Side-chain replacements in a nanobody designed against YceD

The target is the large ribosomal RNA subunit accumulation protein YceD from Chromatiaceae.

Target sequence: MSTALPDHIDPWRAAKSGLSFGGELPLERFPRLLEVGIADKGEALARVAYRLEFGRNAELGPILEGWARVRLRLLCQRCLSDFWLDLEAPLALRLVRVEPNAKASESDYETLVVTDDSLDPFELIEDELLLAIPPFPRHPVGECQAPEAASGDRNAMPEPERPSAEDMEQPRHPFAILERLKQQ

Starting nanobody, numbered sequentially along the chain: QVQLVESVGGLVQPGDSLRLSCAASGPRASFYSMAWFRQVPGKEREFVSHITFLDSTNYADSVEGRFTISRDSAKRTVYLQMNTLAPEDTAAYYCAAVKPRYVVGVPEEWVDSWGQGTLVTVSS

In silico complex, binder last:
Amino acid sequence: MSTALPDHIDPWRAAKSGLSFGGELPLERFPRLLEVGIADKGEALARVAYRLEFGRNAELGPILEGWARVRLRLLCQRCLSDFWLDLEAPLALRLVRVEPNAKASESDYETLVVTDDSLDPFELIEDELLLAIPPFPRHPVGECQAPEAASGDRNAMPEPERPSAEDMEQPRHPFAILERLKQQ
Amino acid sequence: QVQLVESVGGLVQPGDSLRLSCAASGPRASFYSMAWFRQVPGKEREFVSHITFLDSTNYADSVEGRFTISRDSAKRTVYLQMNTLAPEDTAAYYCAAVKPRYVVGVPEEWVDSWGQGTLVTVSS
């Protein structure tokens, strides 16, 4: 049975107890993700599906495993029409209290440092899904074409590939979000 | 970075079947989505098939129904079963690791790591 997702989780107690969380949440609970996607007025927003499983690994100690999914409507950077993109993000984390000295790990797990014994699962899910968004979202190959400029039409104005000039505070477009993600 | 090693390809006749494999190693290799691309000399590399880390599959129209992608996550290996091969399937086939977050047919620019490629020849 899935447990509702609390706003904060003590990851050490959760790992010791082997707690699992899973379900679906409204996209409104993920404001950064909501800003990236396009939604028509009155249209039902996508829901974020997730599974989080805390536990212990014999080699790694406390771990968090899981996944998140969402279907977002994004602006295609080739044709400038919207399209649906199904995103899937894995979570595979080794949980530690202190930043380790260790060199690069060959593990499938990334290290997450939790210093205050409180993990925000909404932020974690949102971060992983935002990383799943491609830097230049486009329809699958063959499902669209760049806007036609060769028709002799004076609307050659739609030059593709130019991101909106710089405004990261007003993203209705994944590029602004992706710029912040690339700094991580 | 994930390293990818494809199996040896082959020379086959029309109608034959062939199975390719690709072994992945390196950090987070089990969580990459895996894809196959192919390239006929002198042409652009084209998408063939994709399997996500949650085992969702997608295929290019030209191979759907004939090719099957699958994987064995315990062995970190992805497979491409190619049935009913035709001369137009002759190409170098490349295994690709895709950032684990993409689920739709994969543009080449989303690929994080490539295999070395393996040649499949279907004689006419």

All structures and outcomes here are computed rather than measured, with effects on binding judged from how the predicted complexes score.

The first mutant is S30R/P100N. In the starting design, S30 of CDR1 hydrogen-bonds to target D108, and P100 of CDR3 rests on target P90. The mutant scores above the start and becomes the incumbent. R30 forms a salt bridge with D108, N100 stays on P90, and binder L54 and P107 gain contacts with target E88 and R138, respectively. Charge pairing may help, although the two replacements cannot be separated.

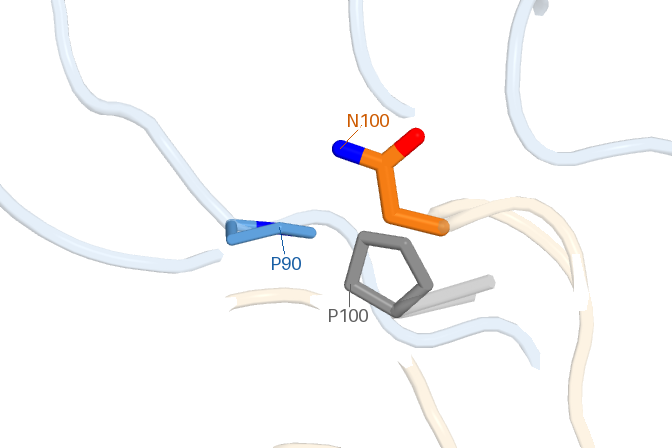
P100N beside target P90, with the old side chain gray, the new one orange and target residues blue. The close-ups each come from a single predicted structure, whose polar contacts are dashed; the description keeps to bonds found in a majority of the models.

R28Q/F53I alters a CDR1 arginine that bonds to target A92, D108 and E110, and a CDR2 phenylalanine lying on target P90. It scores far below the incumbent. The complex cannot be modelled with confidence, so the loss of the charge, the ring or both may be responsible.

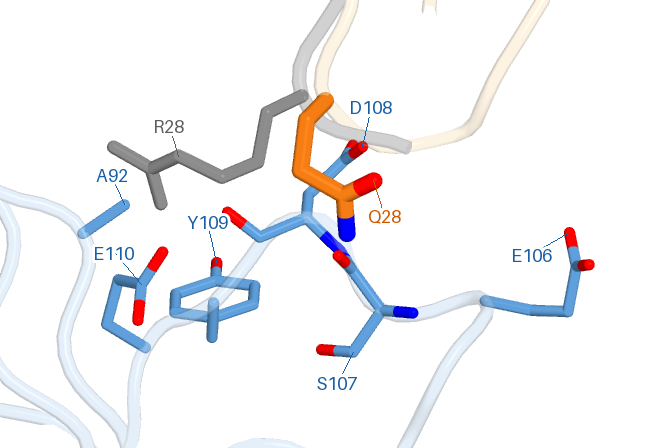
R28Q laid onto the earlier pose, near target A92, D108 and E110.

P107D replaces a CDR3 proline that leans against target R138. The result is about level with the incumbent, which is kept. The aspartate forms a salt bridge with R138, but binder W110 loses contact with target L85, perhaps cancelling the benefit.

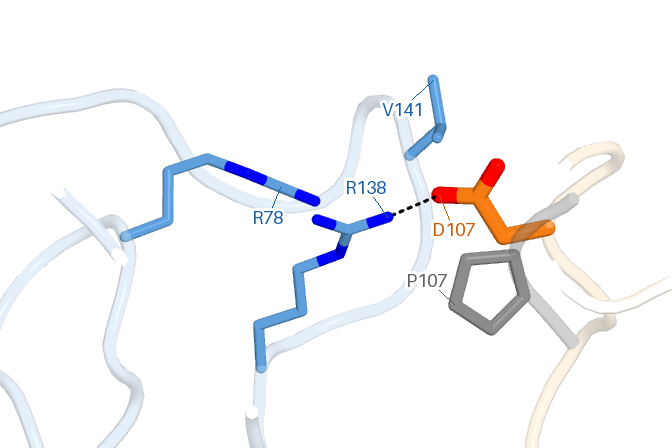
P107D with target R78, R138 and V141.

In R101V, the outgoing CDR3 arginine only grazes target L87, E88, A132 and I133. This mutant scores far above the incumbent and succeeds it. The valine settles against target L85 and P134. Binder N100 leaves P90 to pair its backbone with target E88, and binder G105 pairs likewise with target V141. A compact nonpolar side chain probably suits this hydrophobic patch better than a long charged one, letting the loop lie close enough for backbone bonding.

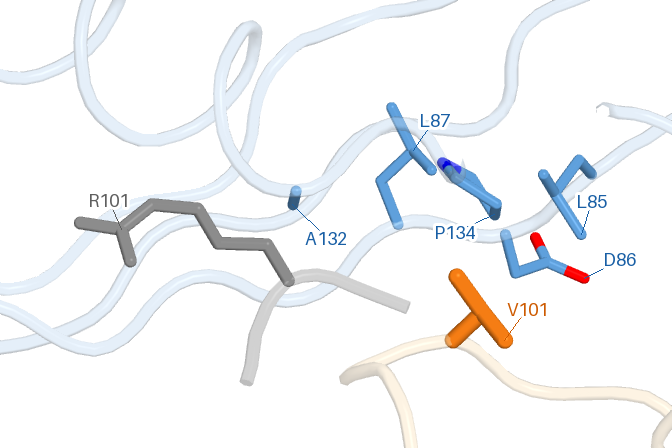
R101V near target L85 and P134, with the old binder laid onto the new pose.

G105I places a side chain on the CDR3 glycine that now shares a backbone hydrogen bond with target V141. The mutant scores below the incumbent. Isoleucine finds no stable partner, and binder V103 and P107 lose their packing against the target's R138–V141 stretch. The loop may need glycine's small size or backbone freedom here.

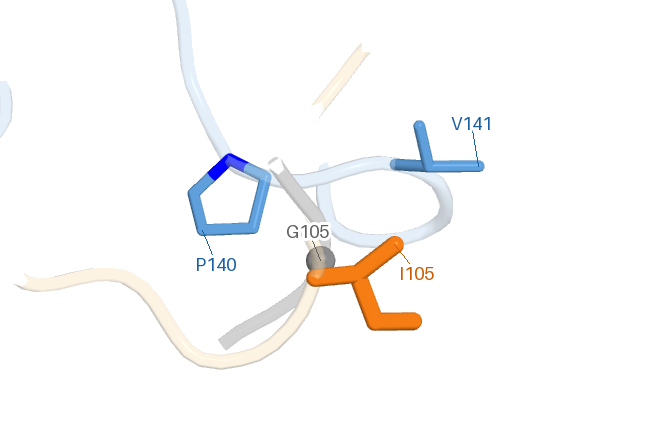
G105I beside target P140 and V141.

K99E reverses the charge of a CDR3 lysine that lies against target P134. It too scores below the incumbent. The glutamate merely brushes target P135, so the shorter side chain may give up useful packing, and its charge may be unwelcome on a largely acidic target.

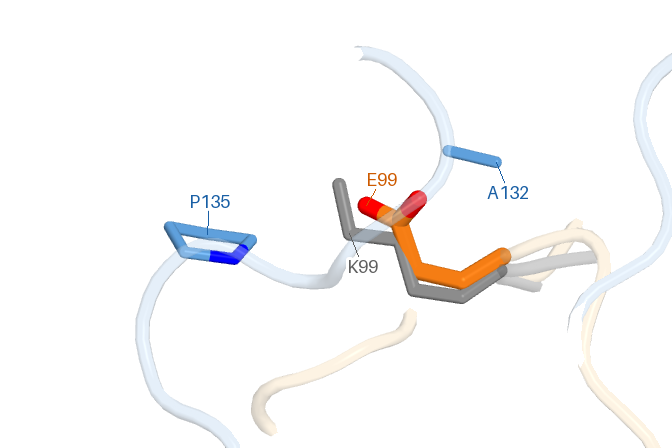
K99E near target A132 and P135, with the old binder laid onto the new pose.

P107D is then made in the background containing V101, where the proline touches both R138 and V141 of the target. This time it scores below the incumbent. Despite salt bridges to target R78 and R138, binder G105 loses its bond to V141, and binder W110 loses its contacts with target L85 and F136. Proline plausibly steadies the reseated loop, which would explain why the same replacement cost nothing earlier.

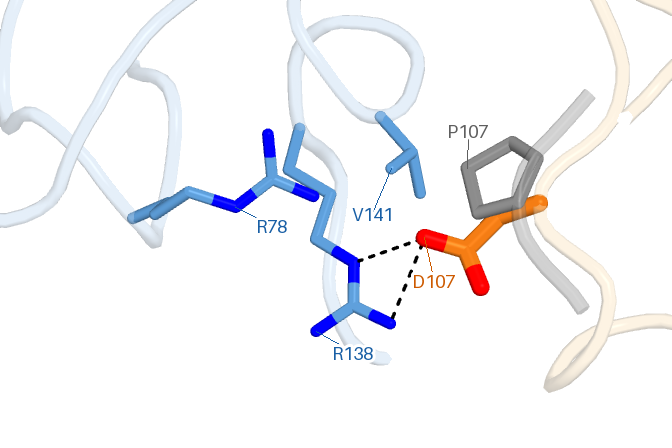
P107D among target R78, R138 and V141, with the old binder laid onto the new pose.

G105T/E109Y changes the glycine bonded to target V141 along with a CDR3 glutamate that forms a salt bridge with target R138. The pair scores far below the incumbent. Threonine touches target P140, and tyrosine hydrogen-bonds to target F136 and R138, but the pose shifts and binder L54 and N100 lose their backbone bonds to target E88. The new local contacts apparently cannot offset this disruption, which could stem from either replacement.

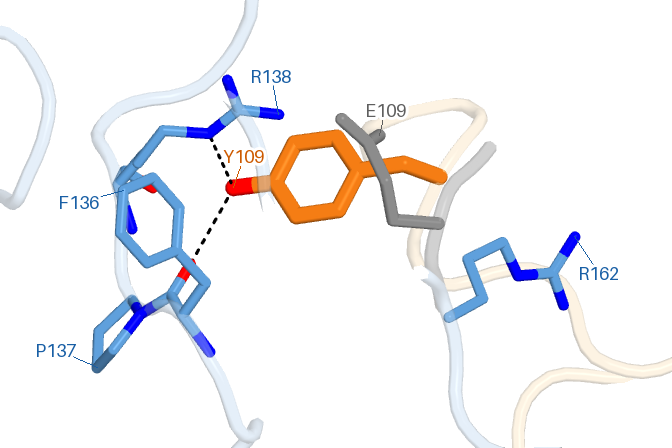
E109Y with target F136, P137, R138 and R162.

With G105V, the glycine paired with target V141 is replaced on its own. The mutant scores below the incumbent. Valine scarcely reaches target P140, and binder V103 and P107 lose the same packing as with isoleucine. All three substitutes branch at the β-carbon and lose the V141 bond, suggesting that such residues fit this part of the loop poorly.

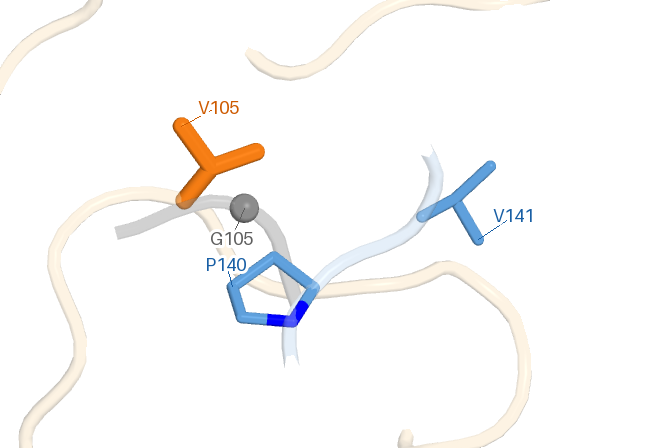
G105V beside target P140 and V141.

F31I/L54R involves a CDR1 phenylalanine seated on target P90, A92 and D108, and a CDR2 leucine against target W67, R69 and E88. It scores far below the incumbent, and no reliable pose emerges. Isoleucine may fail to cover the ring's footprint, or arginine may be repelled by R69, but neither idea is tested alone.

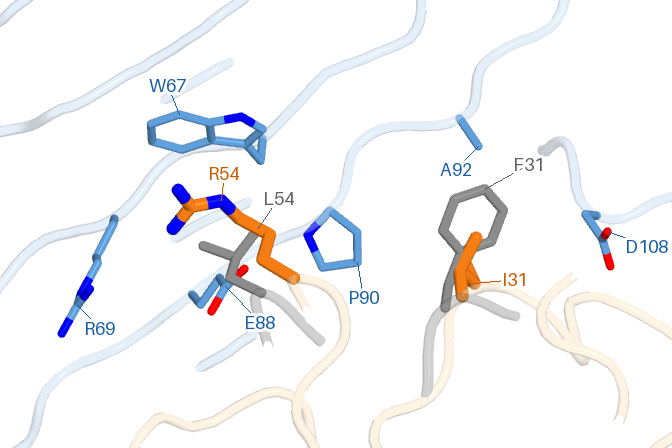
L54R and F31I with target W67, R69, E88, P90, A92 and D108.

R28L/Y102V removes the arginine that hydrogen-bonds to the backbone of target A92 and D108, and a CDR3 tyrosine whose backbone pairs with target D86. The combination scores below the incumbent. Valine keeps that pairing and adds packing on target D86 and E88, while leucine touches target D108 and E110 without any hydrogen bonds. Losing arginine's polar contacts on an acidic surface is a plausible cause, though the valine may contribute.

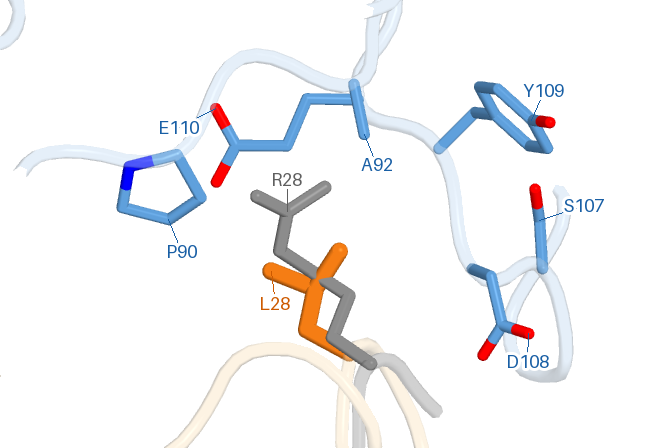
R28L near target A92, D108 and E110.

W110M replaces a CDR3 tryptophan that spans target L85, P134, P137 and R138 and hydrogen-bonds to the backbone of target F136. Its score is far below the incumbent's. Methionine retains only P134, while binder N100 parts from target E88 and binder V101 from L85. The broad indole ring and its hydrogen-bond donor seem to anchor the surrounding loop.

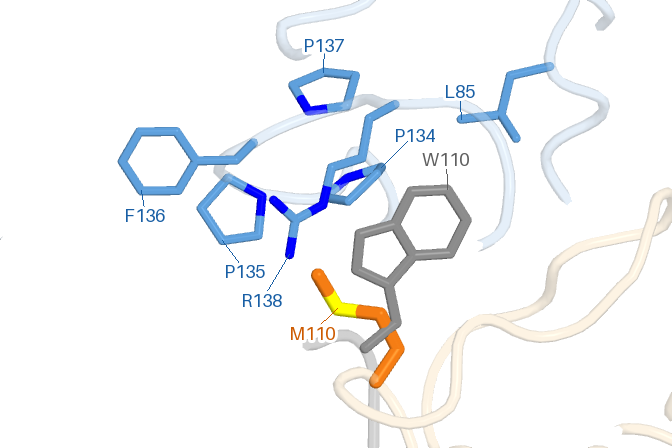
W110M with target L85 and P134 through R138.

T52S/D112H combines a change to a CDR2 threonine, which packs against and hydrogen-bonds to target E88, with one to a CDR3 aspartate lacking any persistent target contact. The mutant scores below the incumbent. Serine keeps the hydrogen bond but not the packing, histidine finds no partner, and binder F53 and N100 even gain contacts. The interface offers no clear explanation.

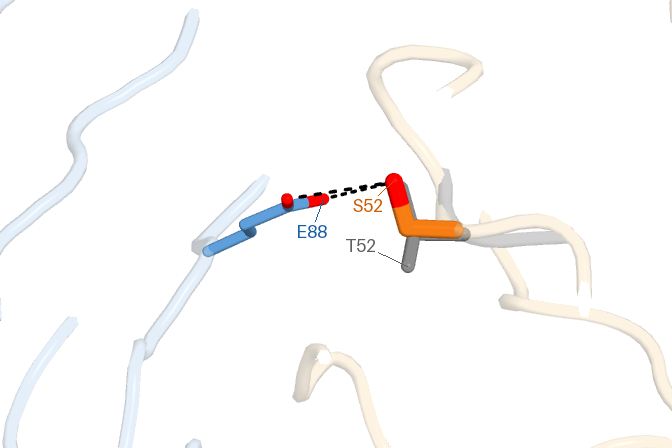
T52S beside target E88.

Y102N returns to the tyrosine whose steady contact is its backbone bond with target D86. Scoring above the incumbent, this mutant takes its place. Asparagine preserves the bond, and binder F53 gains a backbone hydrogen bond to target E88. The ring appears dispensable, and a smaller polar residue may let the neighbouring loops settle, although the local contacts do not show how.

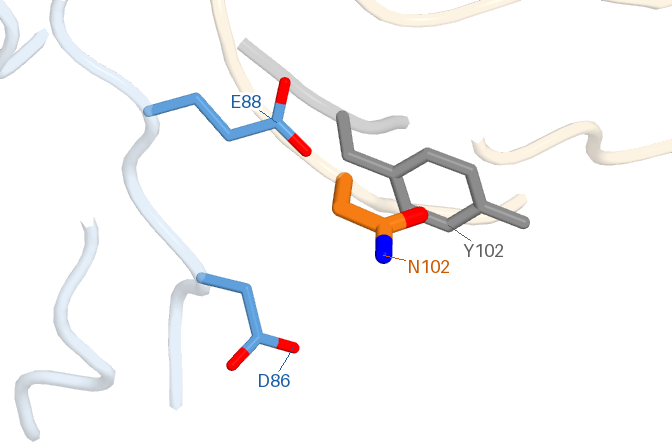
Y102N with target D86 and E88.

P27L exchanges a CDR1 proline that touches target E106. It scores much the same as the incumbent and is not adopted. Leucine extends the contact to target S107, but extra nonpolar surface probably has little to offer this polar loop.

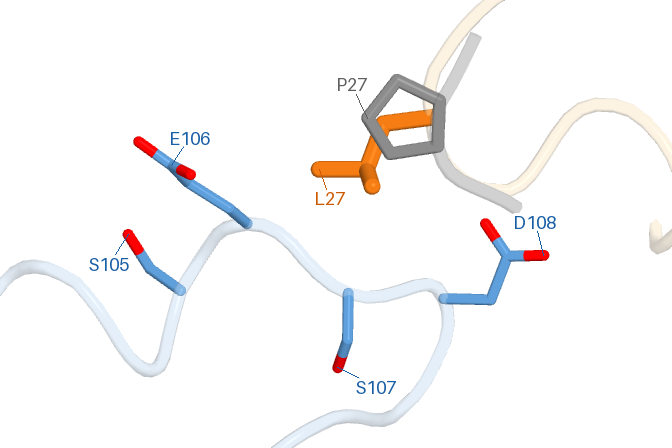
P27L along target S105 through D108.

T52S is next made alone, again at the threonine that packs on and bonds to target E88. The score is essentially unchanged, and the incumbent stays. Serine maintains the hydrogen bond, so the methyl group seems to matter little. This points to D112H as the cause of the earlier decline, with the caveat that residue 102 has changed in between.

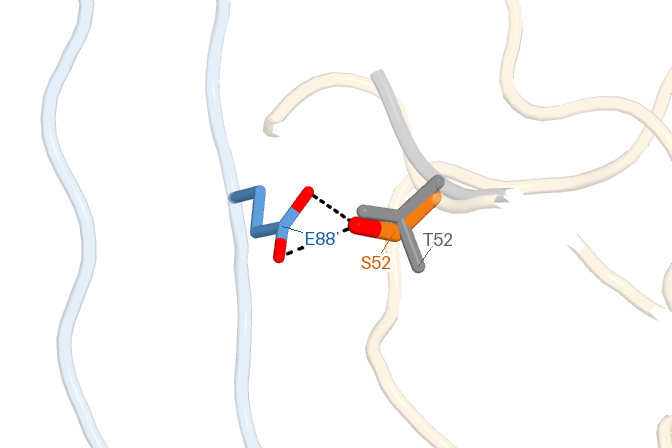
T52S next to target E88.

R30H/L54G replaces the arginine that now forms salt bridges with target E65 and D108, and the leucine lying on target W67, R69 and E88. It scores far below the incumbent. Histidine hydrogen-bonds to D108 but makes neither salt bridge, and glycine keeps only the backbone bond to E88. Binder P27 and R28 also lose contacts with the target's acidic loop. Lost charge pairing and lost packing may both contribute.

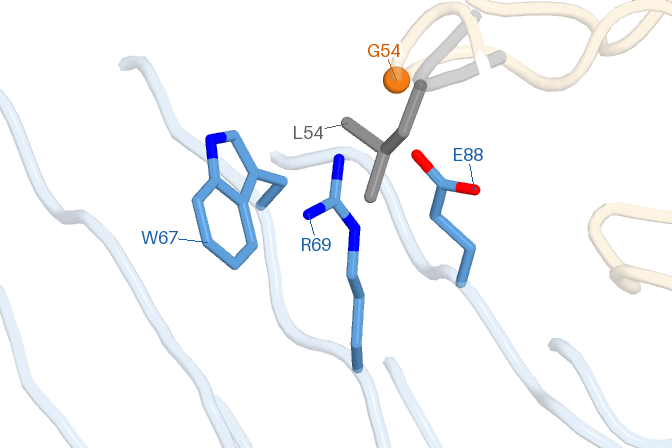
L54G with target W67, R69 and E88.

The best design overall carries S30R/P100N/R101V/Y102N. It scores far above the starting nanobody, and its interface is predicted with confidence.

Its sequence is: QVQLVESVGGLVQPGDSLRLSCAASGPRARFYSMAWFRQVPGKEREFVSHITFLDSTNYADSVEGRFTISRDSAKRTVYLQMNTLAPEDTAAYYCAAVKNVNVVGVPEEWVDSWGQGTLVTVSS

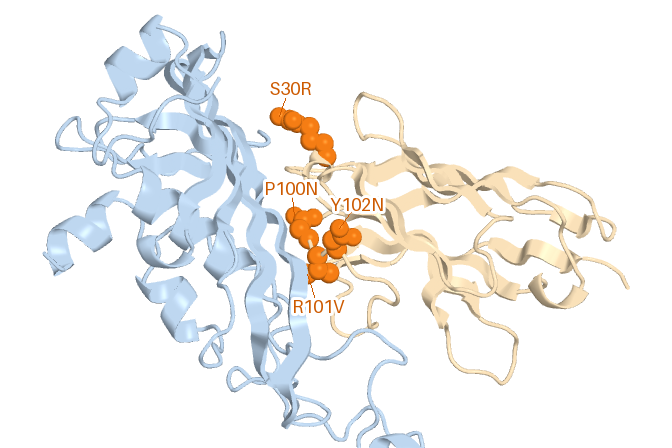
The whole final complex, with the target pale blue, the binder pale orange and side chains that differ from the start as orange spheres.

The predictions favor a binder that pairs its backbone with the target strand at D86 and E88, here through N100 and N102, with F53, L54 and a hydroxyl at position 52 also engaging E88. The hydrophobic patch at target L85 and P134 is best served by a compact nonpolar residue at binder position 101 and tryptophan at 110, with lysine preferred to glutamate at 99. Along target R138–V141, the favored arrangement keeps binder G105 and P107, with binder E109 opposite R138. Arginines at binder positions 28 and 30 suit the acidic surface around target D108 and E65, while binder F31, F53 and L54 cover target P90, A92 and W67, though the evidence for these five positions comes from paired replacements.

The models disfavor a long charged residue at binder position 101, β-branched residues at 105 and a smaller side chain such as methionine at 110. Added salt bridges are not expected to improve binding when they come at the expense of CDR3's packing and backbone hydrogen bonds.